# Side-chain changes in a nanobody directed at a DUF3303 protein

An exposed loop rich in glycine and proline offers a binder few large side chains to grip, and much of its polar chemistry lies in the backbone. The site considered here, on a DUF3303 domain-containing protein from Pseudomonadota, combines such a loop with a neighbouring strand and with helices that carry charged residues.

Target sequence: MLFIVSWSISSANRNSAIERFLKTGGAPPTGVKMLGRWHAVGGASGFGVAEASDPAAIQKWVLEWSDLMTMEVQAALTDEQIAPLLAAAVGKQ

Starting nanobody sequence: EVQLVESGGGLVQPGGSLRLSCAASGFTISDYYMAWFRQAPGKEREFVAESQDEGYTNYGASVVGRFTMSRDDSKNTVYLQMNSLRAEDTAVYYCAARDADGYSSDYDYWGQGTLVTVSS

In silico complex, binder last:
């Protein structure tokens, strides 16, 4: 199952978030496969794409950072996964 | 018995290159997230790189673009190619492993470390 994971950091927490990121690499817990990570220009936000079979692993990742930043999680589908659902919705099969 | 044994450390000039190796025994690296950390004298241990599987490696911000991690599952070994070395890369480099199961953020196994000194 794919997840889009987004974060934002207040100016008050900027240095602490940078220090933890340098020390830990922002590595998620095991059970989470990071597929990519992008940092927004301006340094206050970013997003990544991750794969996990259990959303509890994603939730553990969120909890490791929630003292410093806001993280949002969205379940996601690939084109291959959504294509049959879209076809069914408009009556093409 | 599980062991991680690093090798390939040494003295190198700024701008130089080194390749570190970490040979694993007692477990199969394909079941683990394999990582490199480093610790300079008087500083906290710092993340360098982690390989989750083929295709994605997480790099520390201070080394991205200069260091490349790779793995050879047939030799049960991971490597760290360090290019464009700088004085601030001087540290003891540690190999570490964490089981891919169990939602762990802690590392189960650590090597003894190999010293890298970058000095002109």

Residues are numbered sequentially along each chain, not by an antibody scheme. All structures and outcomes below are computed predictions, and none has been tested experimentally.

In the starting model, the binder's CDR3 lies against the target loop around T30 and reaches target D54, K60 and E64, while Y33 of CDR1 meets the same loop. CDR2 faces the target strand at K33 and M34, and framework residues E44 and F47 meet the target around K23. Each trial alters the best design so far and is compared with it.

Trial 1. The CDR3 change S104Q is expected to enhance affinity. Serine and glutamine make the same backbone hydrogen bonds with target T30, so the contacts do not explain the gain. Q104 is carried forward.

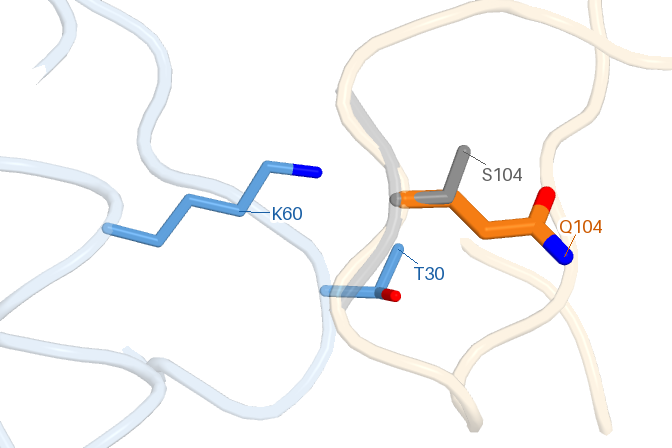
S104Q beside target T30 and K60, with the old side chain gray, the new one orange and target residues blue. Throughout, dashed lines are the polar contacts of just the one model drawn; some don't hold up in repeat predictions, and the text doesn't count them.

Trial 2. With D53M in CDR2 and S105Y in CDR3, predicted affinity is much lower. Beforehand, binder D53 forms a salt bridge with target K33, and binder S105 hydrogen-bonds to target E64. The variant cannot be placed reliably on the target, so its contacts are unknown. Methionine removes a complementary charge and tyrosine greatly enlarges a small polar residue; either could be responsible, and neither is kept.

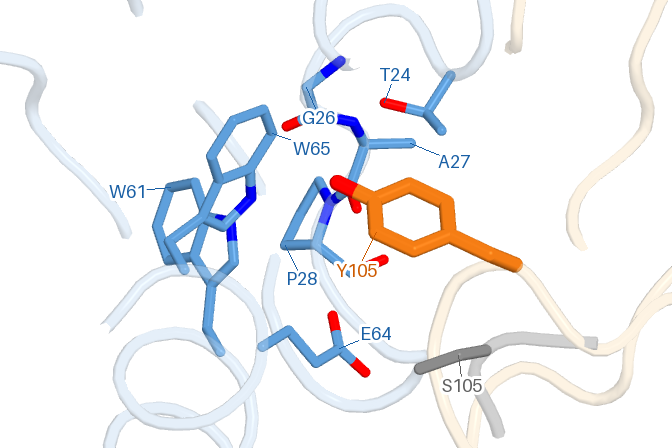
S105Y, laid onto the earlier design's pose, near target P28, W61, E64 and W65.

Trial 3. The CDR3 changes R98K, G102S, Y103L and S105N make the nanobody far less likely to bind, by the model. In the best design so far, R98 hydrogen-bonds to the backbone of target P28, G102 grazes target T30, and Y103 and S105 hydrogen-bond to target D54 and E64, respectively. No dependable complex emerges for the variant. Leucine cannot supply a side-chain hydrogen bond, and lysine and asparagine reposition the donors, but the trial does not separate these effects. The set is dropped.

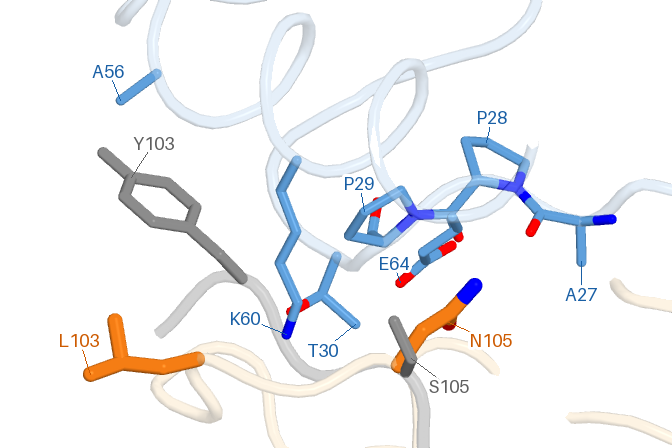
Y103L and S105N, superimposed on the earlier design's pose, with target T30, A56, K60 and E64.

Trial 4. G102S alone, in CDR3, is expected to reduce affinity sharply. The glycine has only marginal contact with target T30, yet serine leaves the nanobody without a well-defined binding position. A plausible inference is that CDR3 depends on the small size or backbone freedom of glycine to hold its shape. This change could by itself account for the outcome of trial 3, and G102 stays.

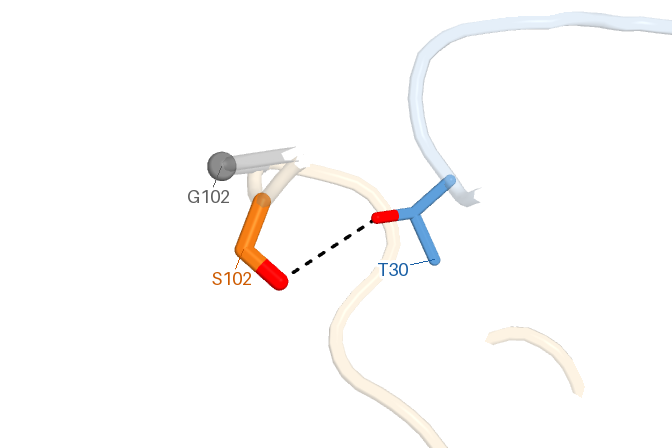
G102S next to target T30.

Trial 5. When Y56D in CDR2 is paired with Q104D in CDR3, the modelled interface deteriorates severely. Binder Y56 initially rests against target M34 and L35, and binder Q104 makes backbone hydrogen bonds with target T30. The variant's placement is too uncertain to assign contacts. Carboxylates are costly to remove from water without a positive partner, which may matter at either position. Both changes are discarded.

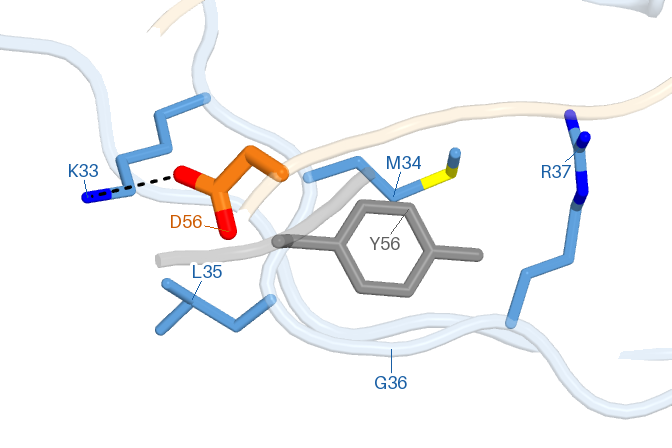
Y56D beside target residues K33 to R37.

Trial 6. Combining Y33R in CDR1, N58I in CDR2, and D99N and Q104N in CDR3 gives higher predicted affinity. Like the tyrosine, binder R33 lies against target T30 and hydrogen-bonds to the V32 backbone, but it exchanges a bond to the backbone of target G31 for one to that of P29. Binder I58 gives up asparagine's hydrogen bonds to target G25 and R37 for nonpolar contact with target A27 and M34. Binder N104 keeps the backbone bonds to target T30 and adds packing there, whereas N99 loses its bond to that residue. The salt bridge from binder D53 to target K33 also lapses. Arginine suits exposed carbonyls and isoleucine suits a hydrophobic patch, although this trial cannot credit either alone. All four changes are carried forward.

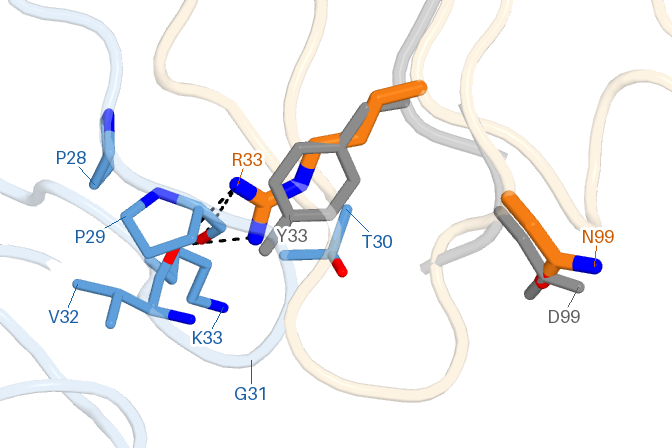
Y33R and D99N along target residues P28 to K33.

Trial 7. Q52D and Y56W in CDR2, with R98G and A100K in CDR3, are expected to reduce affinity greatly. Before the changes, binder Q52 lies along target K33 and M34 and hydrogen-bonds to the M34 backbone, while binder Y56 covers target M34 to G36. Binder R98 bonds to the backbone of target P28, and A100 only skims the target loop. The model finds no convincing arrangement afterwards. Aspartate and glycine both lack side-chain donors, so lost bonds to the target backbone are one possible cause. None of the changes is retained.

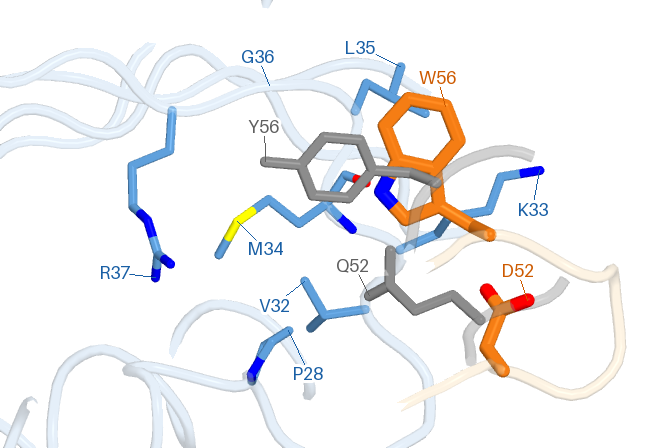
Y56W and Q52D, laid onto the earlier design's pose, with target P28 and V32 to R37.

Trial 8. With Y56S in CDR2 and A100Q in CDR3, the modelled interface improves. Serine gives up the ring's contact with target M34, L35 and G36 and only brushes the strand, which suggests that an aromatic residue is dispensable here. Binder Q100 makes a backbone hydrogen bond to target T30, where alanine had little contact. Elsewhere, binder D53 regains its salt bridge with target K33, and binder R33 loses its bond to target P29. The benefit could come from either change, and both enter the best design so far.

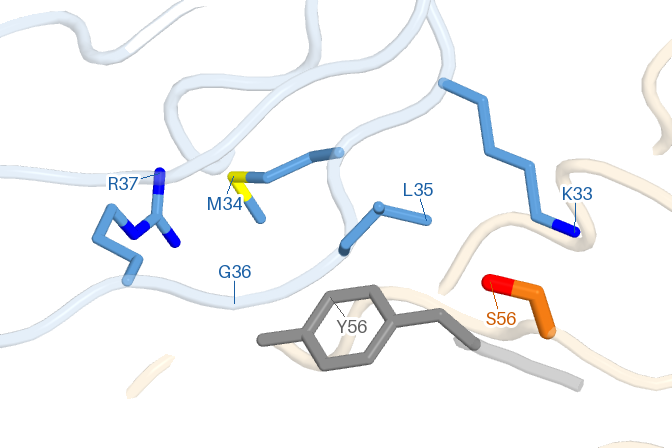
Y56S alongside target residues K33 to R37.

Trial 9. After I58F in CDR2 and N99F, Y103F and N104L in CDR3, predicted affinity is far lower. Binder I58 previously contacts target A27 and M34, binder Y103 hydrogen-bonds to target D54, and N104 engages target T30, which N99 scarcely reaches. No trustworthy set of new contacts is available. The changes strip polar groups from CDR3, including the tyrosine hydroxyl, and add bulk at binder positions 58 and 99. Any of these could interfere, and the set is rejected.

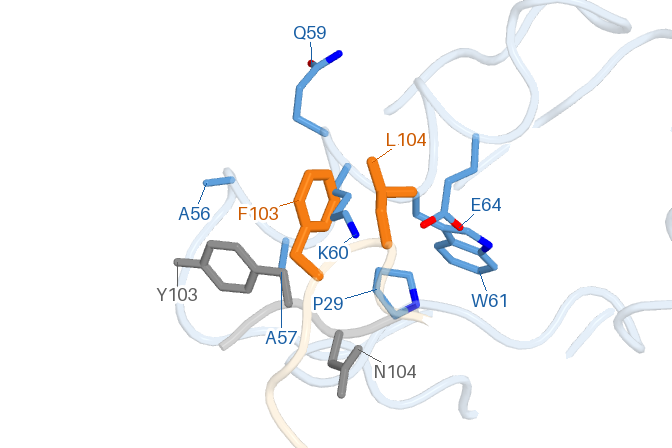
Y103F and N104L, overlaid on the earlier design's pose, near target P29, A56, A57, K60 and E64.

Trial 10. A design carrying Q52S in CDR2 and N99Y in CDR3 is much less likely to bind, by the model. Serine makes no persistent target contact, so glutamine's packing against target K33 and M34 and its bond to the M34 backbone disappear. Binder Y99 remains as peripheral to target T30 as asparagine is. Binder D53, N104 and S105 also lose interactions with target K33, T30 and K60, respectively. The contacts point to insufficient reach at position 52, though that change is not isolated. Neither is kept.

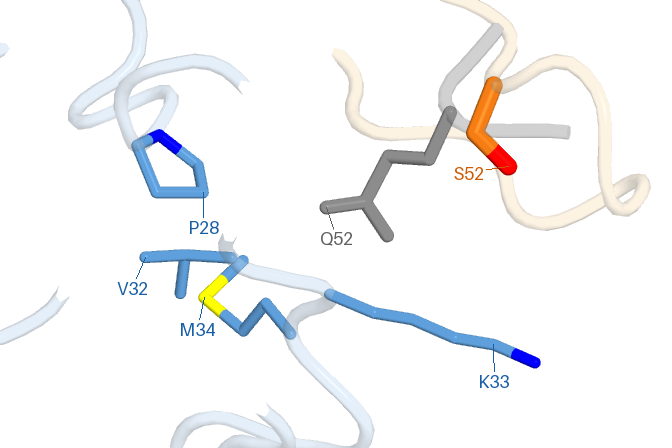
Q52S with target P28, V32, K33 and M34.

Trial 11. R98Y and S105N, both in CDR3, lower predicted affinity substantially. They replace an arginine that bonds to the backbone of target P28 and leans on T30, and a serine that now bonds to both target K60 and E64. The variant has no reliable docked position. Both new residues can form hydrogen bonds, so length, geometry or charge may matter more than polarity alone. R98 and S105 remain.

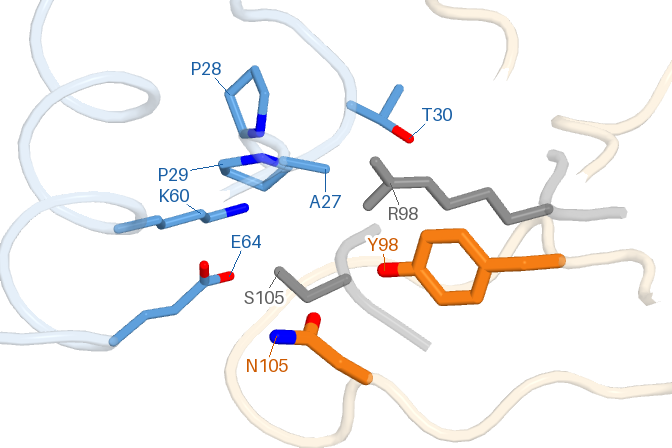
R98Y and S105N near target A27 to T30, K60 and E64.

Trial 12. On reverting CDR1 with R33Y and adding S105Y in CDR3, the modelled interface deteriorates markedly. Binder Y33 preserves arginine's contacts with target T30 and V32. Binder Y105 trades the hydrogen bonds to target K60 and E64 for broad contact with target P28, P29, K60, W61 and E64. Although binder N99 gains a backbone bond to target T30, binder E44, F47 and Q52 lose interactions with target K23, L22 and M34, respectively. These distant losses suggest that the nanobody shifts, perhaps to accommodate the ring at 105. The pair is set aside.

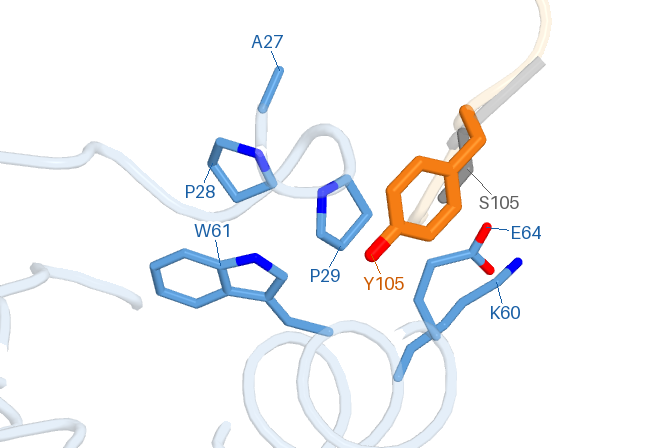
S105Y among target P28, P29, K60, W61 and E64.

Trial 13. Y103H in CDR3 leaves predicted affinity essentially unchanged. Histidine reproduces tyrosine's hydrogen bond to target D54, its contact with target D54, A56 and A57, and its backbone bond to target K60. Nearby, binder N99 gains a backbone bond to target T30, while N104 loses its packing there and S105 its bond to target K60. Either polar ring appears able to serve. With no clear gain, the best design so far keeps Y103.

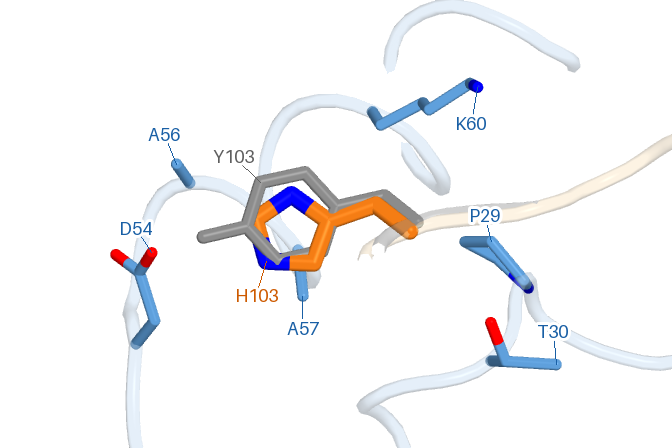
Y103H with target D54, A56, A57 and K60.

Trial 14. Together, R33I in CDR1, S56I in CDR2, and Y103F and S105I in CDR3 are expected to reduce affinity strongly. Binder S56 has little contact to lose, but R33, Y103 and S105 hydrogen-bond to the target at the V32 backbone, at D54, and at K60 and E64, respectively. The model cannot settle on a complex for the variant. None of the new side chains can replace those bonds, which offers a likely collective explanation. The changes are not adopted.

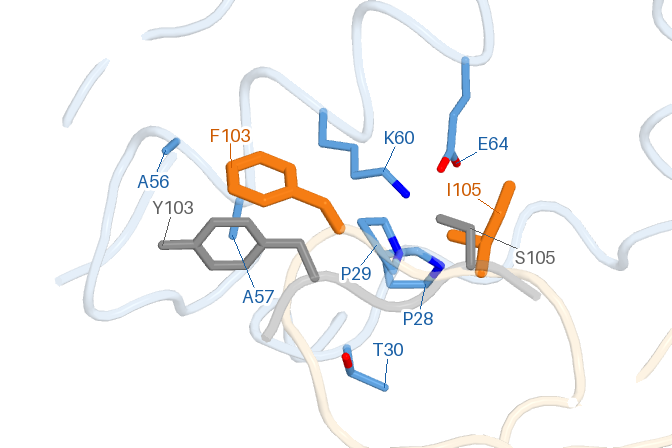
Y103F and S105I, laid onto the earlier design's pose, beside target P29, A56, A57, K60 and E64.

Trial 15. With R33H in CDR1, I58M in CDR2, and Q100E and G102Q in CDR3, binding is far less likely, by the model. Binder H33 still touches target T30 but lacks the bond to the V32 backbone, and binder E100 loses the backbone bond to target T30. Binder M58 retains contact with target A27 and M34 and adds P28, while binder Q102 keeps glycine's backbone bond to target T30. The unchanged binder Q52 loses its hold on target K33 and M34. The damage thus seems to extend beyond the altered positions and cannot be assigned to one change. All four are dropped.

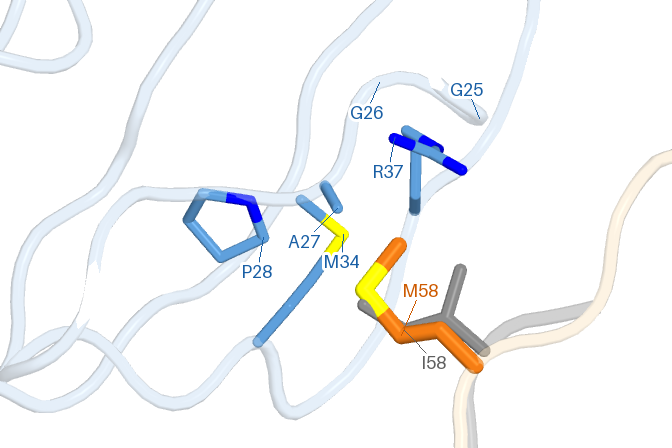
I58M near target G25 to P28, M34 and R37.

Trial 16. The CDR2 reversion I58N gives much lower predicted affinity. Asparagine still meets target M34 but loses A27, and it does not recover the hydrogen bonds to target G25 and R37 seen in the starting design. Binder R33 and N99 gain bonds to the target loop, while N104 loses packing against target T30 and S105 its bond to target K60. Because the change is isolated, it supports a preference for isoleucine in this design, probably because an unpaired amide is a poor match for the nonpolar patch. I58 is retained.

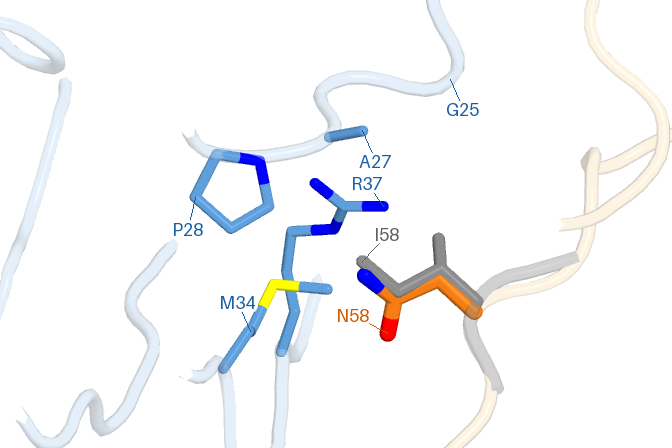
I58N with target G25, A27, P28, M34 and R37.

Trial 17. S105G in CDR3 is expected to reduce affinity. Serine's hydrogen bonds to target K60 and E64 vanish, and glycine forms no lasting contact in their place. Binder R33 and I58 gain contacts around target P28, but R98 and G102 lose interactions with target T30, and Y103 loses its bond to target D54. The serine hydroxyl may therefore both engage the helix and help position the rest of CDR3. S105 stays.

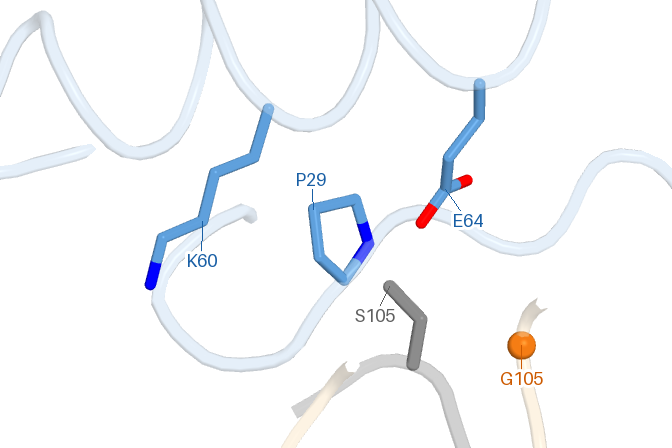
S105G near target P29, K60 and E64.

The best design overall is that of trial 8, whose predicted affinity is much higher than that of the starting nanobody and whose interface is modelled with confidence. It differs from the start by Y33R, Y56S, N58I, D99N, A100Q and S104N.

Final nanobody sequence: EVQLVESGGGLVQPGGSLRLSCAASGFTISDYRMAWFRQAPGKEREFVAESQDEGSTIYGASVVGRFTMSRDDSKNTVYLQMNSLRAEDTAVYYCAARNQDGYNSDYDYWGQGTLVTVSS

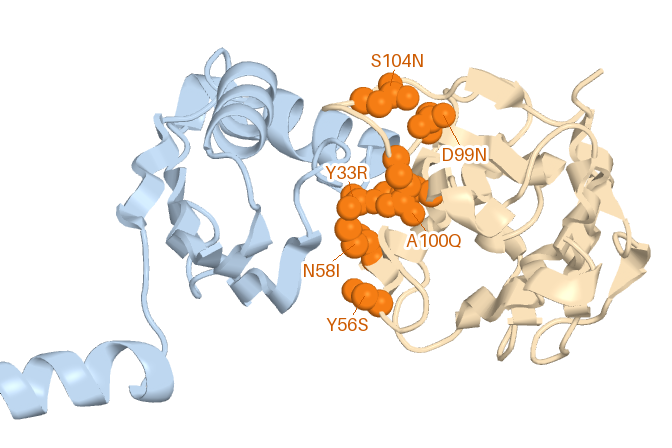
The whole final complex, with the target pale blue, the binder pale orange and the side chains that differ from the start as orange spheres.

The predictions favor a binder that surrounds the target's T30 loop with hydrogen bonds. Long donors at binder positions 33 and 98, both arginine here, reach the backbone of target V32 and P28, although tyrosine at 33 also makes the V32 bond. Binder residues 100, 102 and 104 hold target T30 through their own backbones, with glycine preferred at 102. On the helix side, the favored residues are a polar ring at 103, tyrosine or histidine, for target D54, and a small hydroxyl at 105 for target K60 and E64.

Along the strand, the modelled interface relies on glutamine at binder position 52 to reach the backbone of target M34, aspartate at 53 opposite target K33, and isoleucine at 58 against target A27 and M34. Binder position 56 can be small. Framework E44 and F47, which are never varied, supply a salt bridge and backbone bonds around target K23.

The changes most clearly disfavored by the predictions are serine at 102, asparagine at 58 and glycine at 105, each tested alone. Evidence from combined changes also argues, less directly, against shortening Q52, replacing R98, enlarging S105 or exchanging the polar contacts of CDR3 for hydrophobic bulk.